# Shaping a minibinder against a SAV_6107 family HEPN domain

An exposed strand is an awkward thing to bind: its backbone needs hydrogen-bond partners to replace water, while its side chains mix greasy surface with charge. This site, on a SAV_6107 family HEPN domain-containing protein from Pseudonocardiaceae, set such a strand beside helices bearing both acidic and basic residues.

Target sequence: MTSNVFIPGPRRESEVPRGHGRVPAEPPSPPAGAFSLLLQARKVLARAELGETTHDRYATGYLAAVRAAHAVVVLREPDQPRSRPISVWALLGGAAPELGDWALLFDACSERRAAAEAGVVQVTRHESDLMMTRAREFVGLVGRSLTVVR

Starting binder: GGVYRFPLSDDFLFVAPLSGDPEEDFRRFERLLRKAVALLERLDPRAMSDEEIRAYLREELPEEFRVVERYDEDDFRLLARFLRSLVAEARR

The two are predicted to dock like this:
């Protein structure tokens, strides 16, 4: 039943941290949602590595990068001034300006992927290999960034 | 404070500040989307500029367009891109 276009009323209950009743430690932990999204990104990336077609590798590699970007957005939770649709890449560029070049790179791939799904273009093997290289690098970069923030 | 995030697709979200009424904001936005796609399916929105799509929706859906009437150029560009993708998906 789940559709990527419209997901019925998602309810995300925040995890309640369970303290040990001792003097609080100073360093905060990142929200559980960010690490869950990072784990999803790694699983999607592993699936992309096993993709049987050029298109599947390209699309699945792109999705892994999206999940990693979403983890950063959730962790930093930038303010939004008004209700609107927005790409994960625009959110990433705002939440983490140091990742802006990555956001621009993957945002450009969004239109290419959509055109390929519509049958207007064919993704080449070179494009698929390049996507996988970039997705591995980006997911790794995000993973290191999230584990250091503790 | 805070922000409410509704997934619209793999790489698009509807965001809304929690200080407002995010569910009502989303319902109004979803109504605009549905009507806009129905209109744009009869056209070629990939051949239309962002400004042409904006002017068309303002004229044809004046009530629903209020939801997006204060969008700046960058926000509307993202909406137009999303609308083009929805129309392409609907034509399948």
């Amino acid at each position: 039943m789940t559709s990527n276009v419209f997901i019925p009323g998602p309810r995300r209950e925040s995890e309640v941290p369970r303290g040990h009743g001792r003097v609080p430690a100073e360093p905060p932990s990142p929200p559980a949602g960010a690490f869950s999204l990072l784990l999803q990104a790694r699983k999607v990336l592993a699936r992309a590595e096993l993709g049987e077609t050029t298109h599947d590798r390209y699309a699945t590699g792109y999705l892994a990068a999206v999940r990693a970007a979403h983890a950063v957005v959730v962790l930093r939770e930038p303010d939004q001034p008004r209700s609107r649709p927005i790409s994960v890449w625009a959110l990433l560029g705002g939440a983490a300006p140091e990742l802006g070049d990555w956001a621009l790179l993957f945002d450009a791939c969004s239109e290419r992927r959509a055109a390929a799904e519509a049958g207007v273009v064919q993704v080449t093997r070179h494009e698929s290999d390049l996507m996988m290289t970039r997705a591995r690098e980006f997911v790794g970069l995000v993973g290191r960034s999230l584990t250091v923030v503790r | 404070g805070g922000v409410y995030r509704f997934p619209l697709s793999d790489d698009f979200l509807f965001v809304a500040p929690l200080s407002g009424d995010p569910e009502e904001d989303f319902r109004r936005f979803e109504r605009l989307l549905r009507k806009a796609v129905a209109l744009l399916e009869r056209l070629d929105p990939r051949a239309m500029s962002d400004e042409e799509i904006r002017a068309y929706l303002r004229e044809e859906l004046p009530e629903e367009f209020r939801v997006v009437e204060r969008y700046d150029e960058d926000d509307f560009r993202l909406l137009a891109r999303f609308l083009r993708s929805l129309v392409a998906e609907a034509r399948r």

All structures and binding effects here were predicted by computer, and none was measured. The starting design, 92 residues long, paired its second strand with target residues Arg84 to Ile86. Each variant carried swaps in the binder and was compared with the parent, the best design up to that point.

## 1. Phe12→Gln/Phe14→Leu

Both rings projected from the pairing strand, Phe12 onto target Ile86 and Ser87, and Phe14 onto target Ser83, Arg84 and Pro85. The variant ranked far lower. No reliable pose emerged, suggesting that at least one ring was needed to seat the strand.

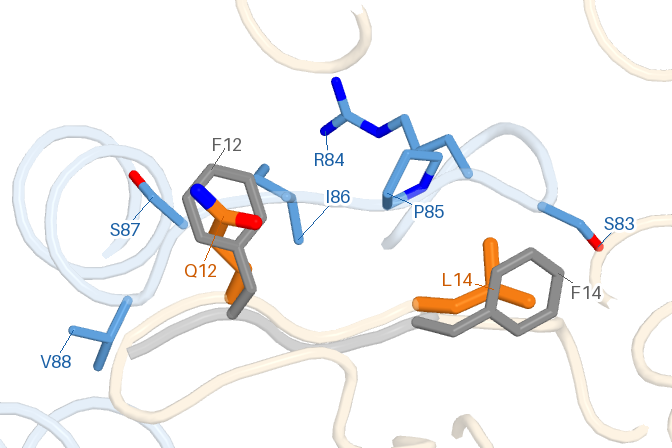
Phe12→Gln/Phe14→Leu laid onto the parent's pose near target Ser83 to Val88, with old side chains gray, new ones orange and target residues blue. Here and below, any dashes link polar atoms that lie close in one sampled model; the text goes by what most predictions agree on, which may be fewer bonds.

## 2. Val3→Glu/Pro7→Ile

In the first strand, Val3 rested against target Asp79 and Gln80, while Pro7 grazed the target's N-terminal segment. Predicted binding was essentially unchanged, and the parent stayed. Glu3 hydrogen-bonded to target Gln80 and Ile7 met target Pro8, apparently peripheral contacts of little net value.

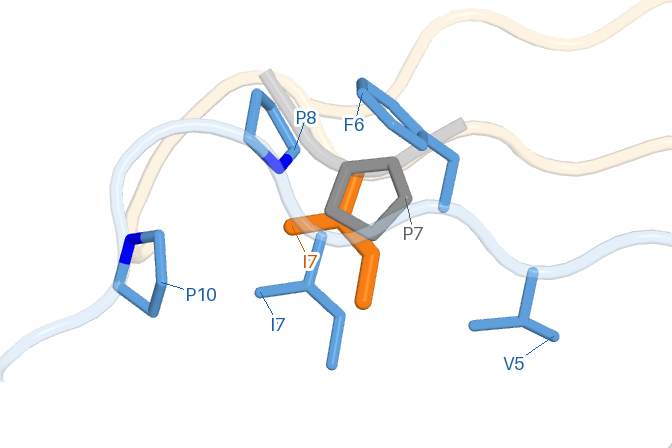
Pro7→Ile beside target Val5, Phe6, Ile7, Pro8 and Pro10.

## 3. Tyr71→Trp/Arg81→Asn

Tyr71, in a loop, lay on target Arg84 and Pro85 and hydrogen-bonded to the backbone of target Ser83. Arg81, on the fourth helix, formed salt bridges with target Asp107 and Glu111. This pair was expected to hurt. Trp71 kept the packing without the hydrogen bond, and the short, neutral Asn81 found no steady partner. Either loss could have contributed.

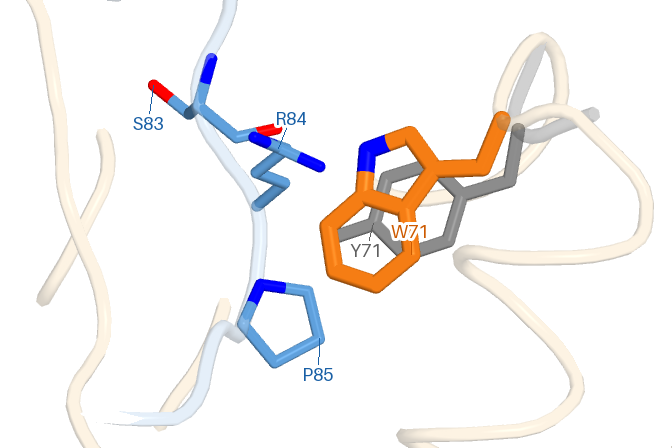
Tyr71→Trp near target Ser83, Arg84 and Pro85, with the parent laid onto the new pose.

## 4. Pro7→Ala/Phe29→Ala

Pro7 only skimmed the target, whereas Phe29, on the first helix, packed against target Pro85. Predicted binding was sharply reduced. Neither alanine held a contact, and the pose moved. Since position 7 had tolerated isoleucine, the likelier cause was a hollow left by the missing ring beside the target's proline.

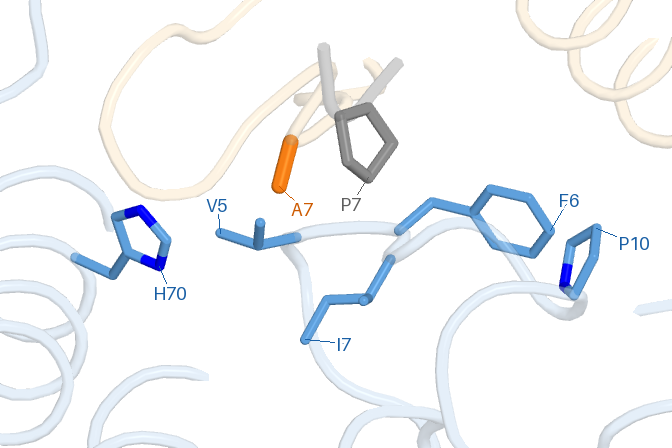
Pro7→Ala with target Val5, Phe6, Ile7, Pro10 and His70.

## 5. Phe14→Thr/Glu89→Gln

Phe14 covered target Ser83 to Pro85, and Glu89, on the fourth helix, had no stable partner. The variant was expected to be a much weaker binder. Again no trustworthy pose was found. Removal of Phe14 was common to both such collapses, hinting that smaller side chains could not replace its broad face.

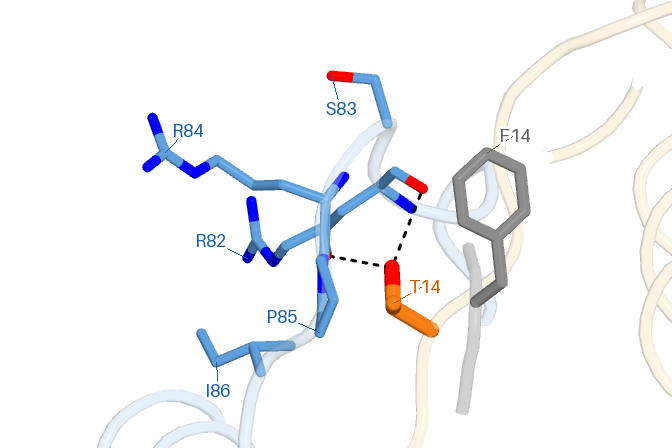
Phe14→Thr alongside target Arg82 to Ile86.

## 6. Pro7→Leu/Tyr71→His

Pro7 sat at the fringe, while Tyr71 supplied both packing and a hydrogen bond to the target backbone. The variant ranked about level with the parent and was not kept. Leu7 brushed target His70. His71 preserved the bond to target Ser83 and the packing on Arg84, so a smaller polar ring seemed sufficient.

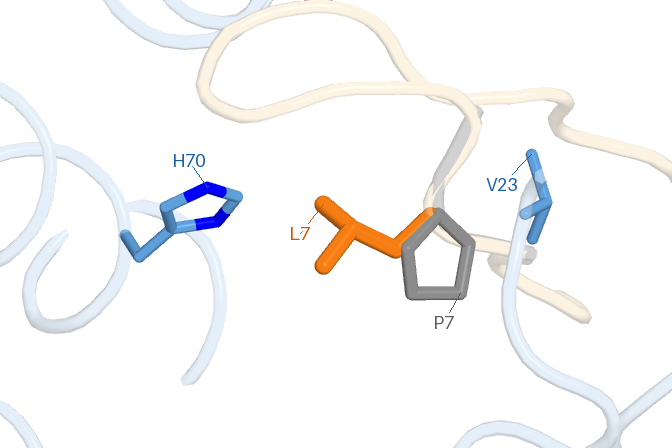
Pro7→Leu near target Val23 and His70, with the parent laid onto the new pose.

## 7. Phe6→Tyr/Phe26→Glu

The binder's Phe6 made no lasting target contact, but Phe26, on the first helix, packed against the target's own Phe6. These swaps were expected to hurt badly. Neither new residue engaged the target, and binder Tyr71 lost its hydrogen bond. Glutamate was probably a poor substitute in an aromatic contact, though Tyr6 may have contributed.

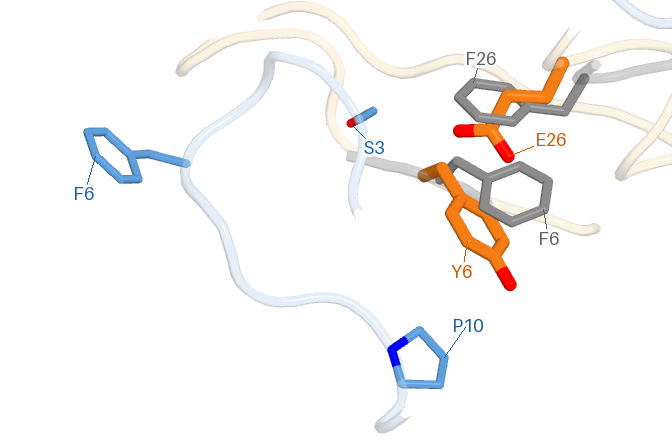
Phe6→Tyr/Phe26→Glu near target Ser3, Phe6 and Pro10.

## 8. Ser9→Asp/Glu41→Lys

Neither Ser9, in the first strand, nor Glu41, in the first helix, touched the target consistently. The variant ranked lower. The new residues made no steady contacts either. A shifted pose put binder Asp10 near the like-charged target Glu117, but that also happened harmlessly in variant 2, leaving the loss unexplained.

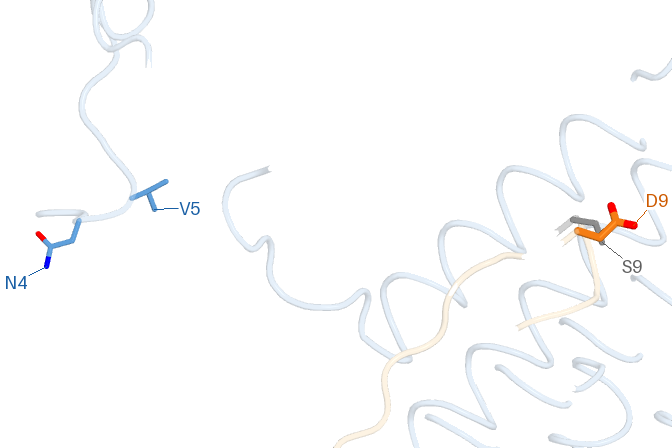
Ser9→Asp beside target Asn4 and Val5.

## 9. Asp25→Lys/Glu89→Arg

Asp25, on the first helix, packed against and hydrogen-bonded to target Ser83, while Glu89 had no regular partner. Predicted binding improved, and this variant became the parent. Lys25 scarcely reached the serine and Arg89 stayed free, although binder Pro17 met target Pro81 in an adjusted pose. Trading acids for bases may have improved the overall electrostatics, but the contacts offered no clear explanation.

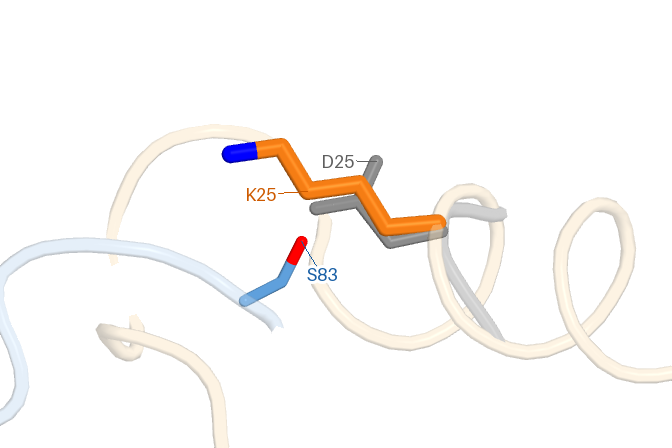
Asp25→Lys near target Ser83, with the previous parent laid onto the new pose.

## 10. Ser9→Trp/Arg81→Thr

Ser9 remained out of steady contact, and Arg81 now paired with target Asp107. A weaker binder was predicted. Neither replacement engaged the target, and binder Leu78 and Leu79 slipped off target Ile86 and Pro85. The salt bridge may have anchored the fourth helix, although both variants altering Ser9 had also lost ground.

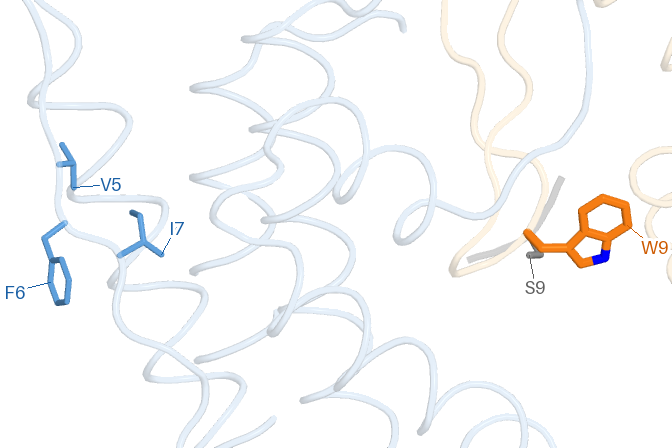
Ser9→Trp near target Val5, Phe6 and Ile7.

## 11. Val3→Ala/Arg5→Met

Val3 leaned on target Gln80, and Arg5, on the same strand, lightly touched target His70, Val73 and Glu77. Predicted binding held about steady, so the parent remained. Ala3 still reached the glutamine and Met5 packed on target Val73. Gains here may have been offset as binder Ala16 and Pro17 lost packing.

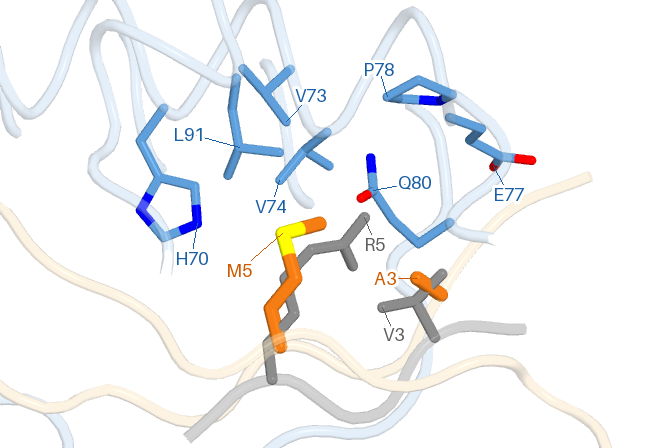
Val3→Ala/Arg5→Met with target His70, Val73, Val74, Glu77 and Gln80.

## 12. Tyr4→Val/Leu78→His

Tyr4, in the first strand, had no persistent target contact, while Leu78, on the fourth helix, packed against target Ile86. The variant ranked higher and became the parent. Val4 remained free, and His78 kept the isoleucine contact. As the pose shifted, binder Arg5, Asp11 and Phe14 gained packing on target Val73, Val66 and Pro85, respectively. Better overall seating seemed responsible, though neither swap could be credited alone.

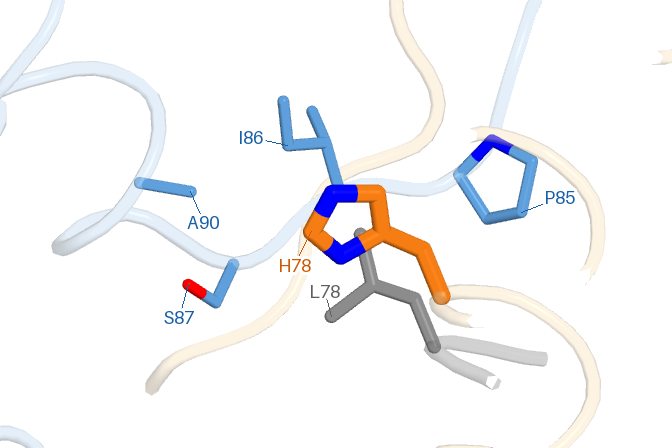
Leu78→His beside target Pro85, Ile86, Ser87 and Ala90.

## 13. Leu13→Ile/Pro17→Ser

On the pairing strand, Leu13 touched target His70 and Val88 and made a backbone bond with Ile86. Pro17 rested on target Arg82 and Ser83. Predicted binding was reduced. Ile13 retained its contacts, but Ser17 traded packing for a backbone hydrogen bond to target Ser83, and binder Arg5 left target Val73 and Val74. Lost nonpolar contact was a plausible cause.

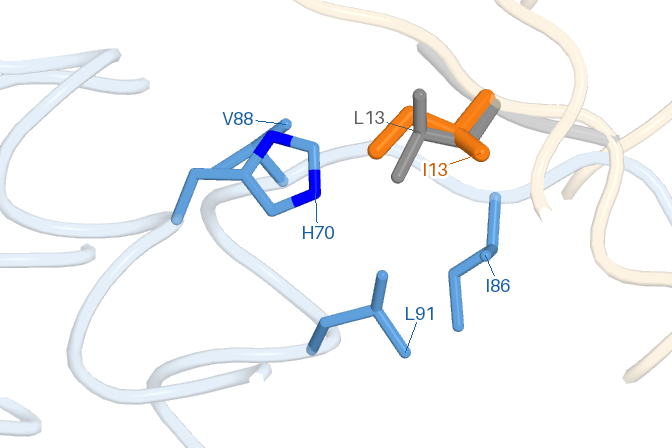
Leu13→Ile among target His70, Ile86, Val88 and Leu91, with the parent laid onto the new pose.

## 14. Arg5→Val/Arg46→Lys

Arg5 lay across target Val73 and Val74 and paired with Glu77. Arg46, in a loop, formed a salt bridge with target Glu111. The swaps were expected to hurt. Val5 packed on target Ile7 instead, and Lys46 held no contact despite keeping the charge. Arginine's longer reach and forked tip may have mattered at position 46, though both salt bridges vanished together.

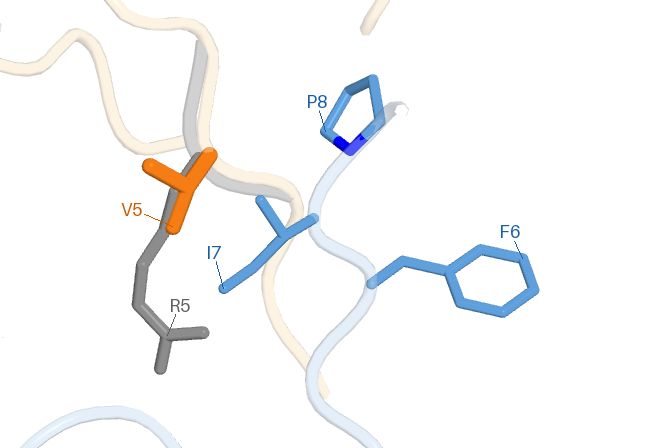
Arg5→Val near target Phe6, Ile7 and Pro8, with the parent laid onto the new pose.

## 15. Ala16→Phe/Asp72→Asn

Ala16, on the pairing strand, sat against target Ser83, and the loop residue Asp72 just reached target Arg82. The variant ranked far below its parent. Both replacements kept similar contacts, so the cause was unclear. Crowding by the ring or loss of a negative charge near the arginine could have been responsible.

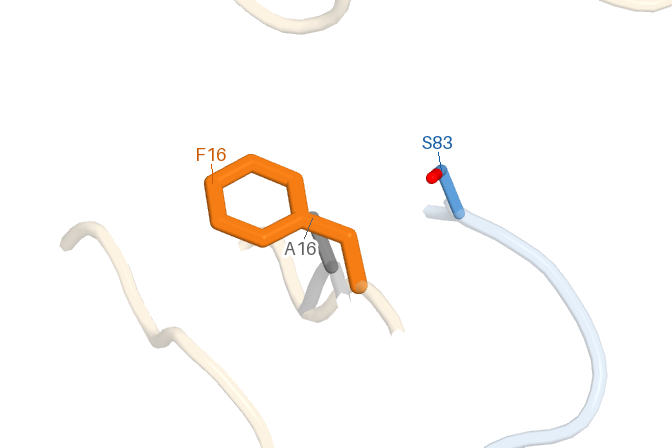
Ala16→Phe beside target Ser83.

## 16. Leu13→Ala/Asp75→Ser

Leu13 packed on target His70 and Val88, while Asp75, on the fourth helix, formed salt bridges with target Arg82 and Arg84. Predicted binding barely changed, and the parent was retained. Ala13 kept only its backbone bond to target Ile86. Ser75 hydrogen-bonded to the backbone of target Pro85, and binder Arg77 paired with target Asp107, perhaps compensating for the losses.

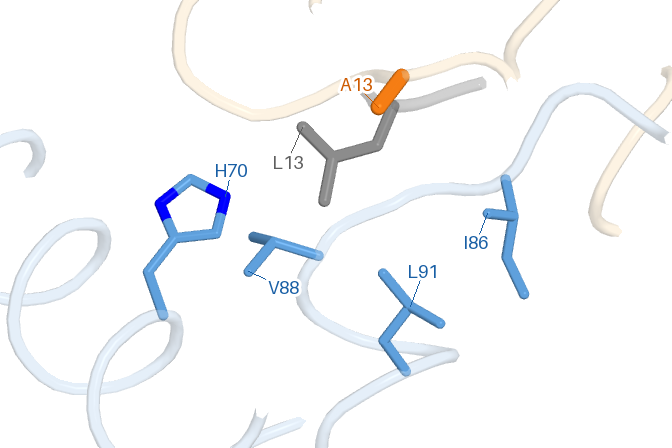
Leu13→Ala with target His70, Ile86, Val88 and Leu91.

## 17. Val15→Ser/His78→Leu

Val15 touched target Gln80 and paired with the backbone of Arg84, while His78 lay on target Ile86. The variant was expected to be a far weaker binder. Ser15 kept the backbone bond without the packing, and Leu78 only grazed target Pro85 and Ile86. Serine probably supported the strand less well than branched valine, and restoring leucine may have undone some of the earlier gain.

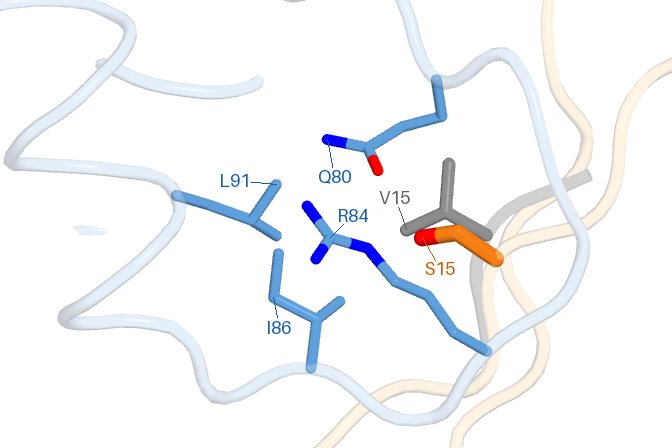
Val15→Ser near target Gln80, Arg84, Ile86 and Leu91.

## 18. Arg5→Ile/Pro17→Thr

Arg5 engaged target Val73, Val74 and Glu77, and Pro17 lay against target Arg82 and Ser83. The two designs ranked about equally, so the parent stood. Ile5 packed on target His70, suggesting that the salt bridge to Glu77 was replaceable. Thr17 hydrogen-bonded to target Ser83 and, unlike serine, retained packing on Arg82, perhaps through its methyl group.

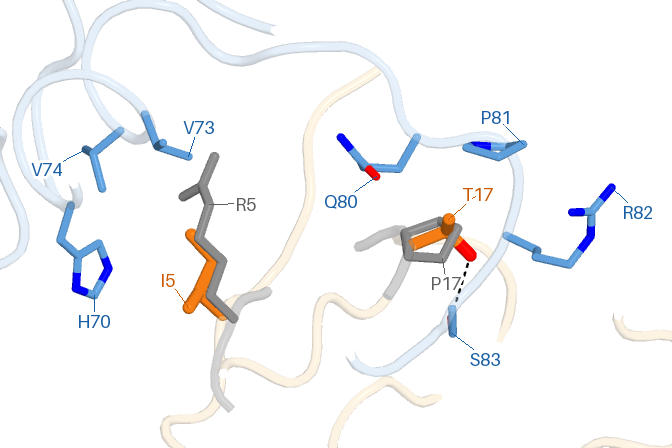
Arg5→Ile/Pro17→Thr with target His70, Val73, Val74, Arg82 and Ser83.

## What this target wants from a binder

The best design was variant 12, carrying Tyr4→Val/Asp25→Lys/Leu78→His/Glu89→Arg. It ranked far above the start, with a confidently predicted interface.

Final binder: GGVVRFPLSDDFLFVAPLSGDPEEKFRRFERLLRKAVALLERLDPRAMSDEEIRAYLREELPEEFRVVERYDEDDFRHLARFLRSLVARARR

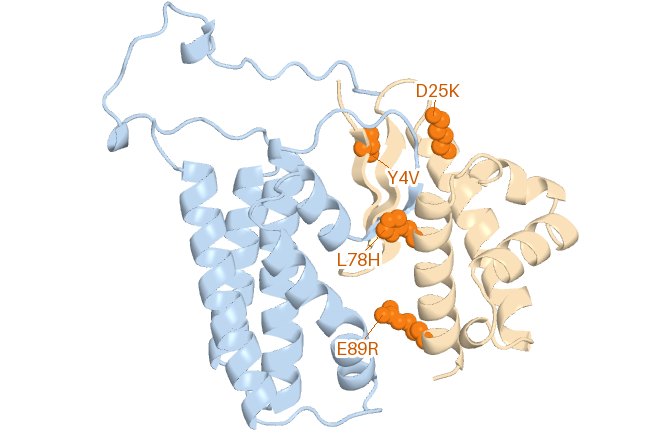
The final complex, with the target pale blue, the binder pale orange and side chains that differ from the start as orange spheres.

The predictions favored backbone pairing from binder Asp11, Leu13 and Val15 to target Val88, Ile86 and Arg84, with binder Phe12, Phe14 and Phe29 gathered around target Pro85. They also favored an aromatic at binder position 26, valine at 15, alanine at 16, a hydrogen-bonding ring at 71 and histidine at 78. Around this core, the preferred design placed binder Arg46 and Arg81 against target Glu111 and Asp107, and carried bases at 25 and 89. Binder positions 3, 5, 7, 13, 17 and 75 each accepted some substitutions.

Because swaps came in pairs, these assignments remained inferences. The computed results argued most strongly against stripping the phenylalanines or combining a bulky residue 16 with a neutral 72, and against trading nonpolar packing on the pairing strand for small polar side chains.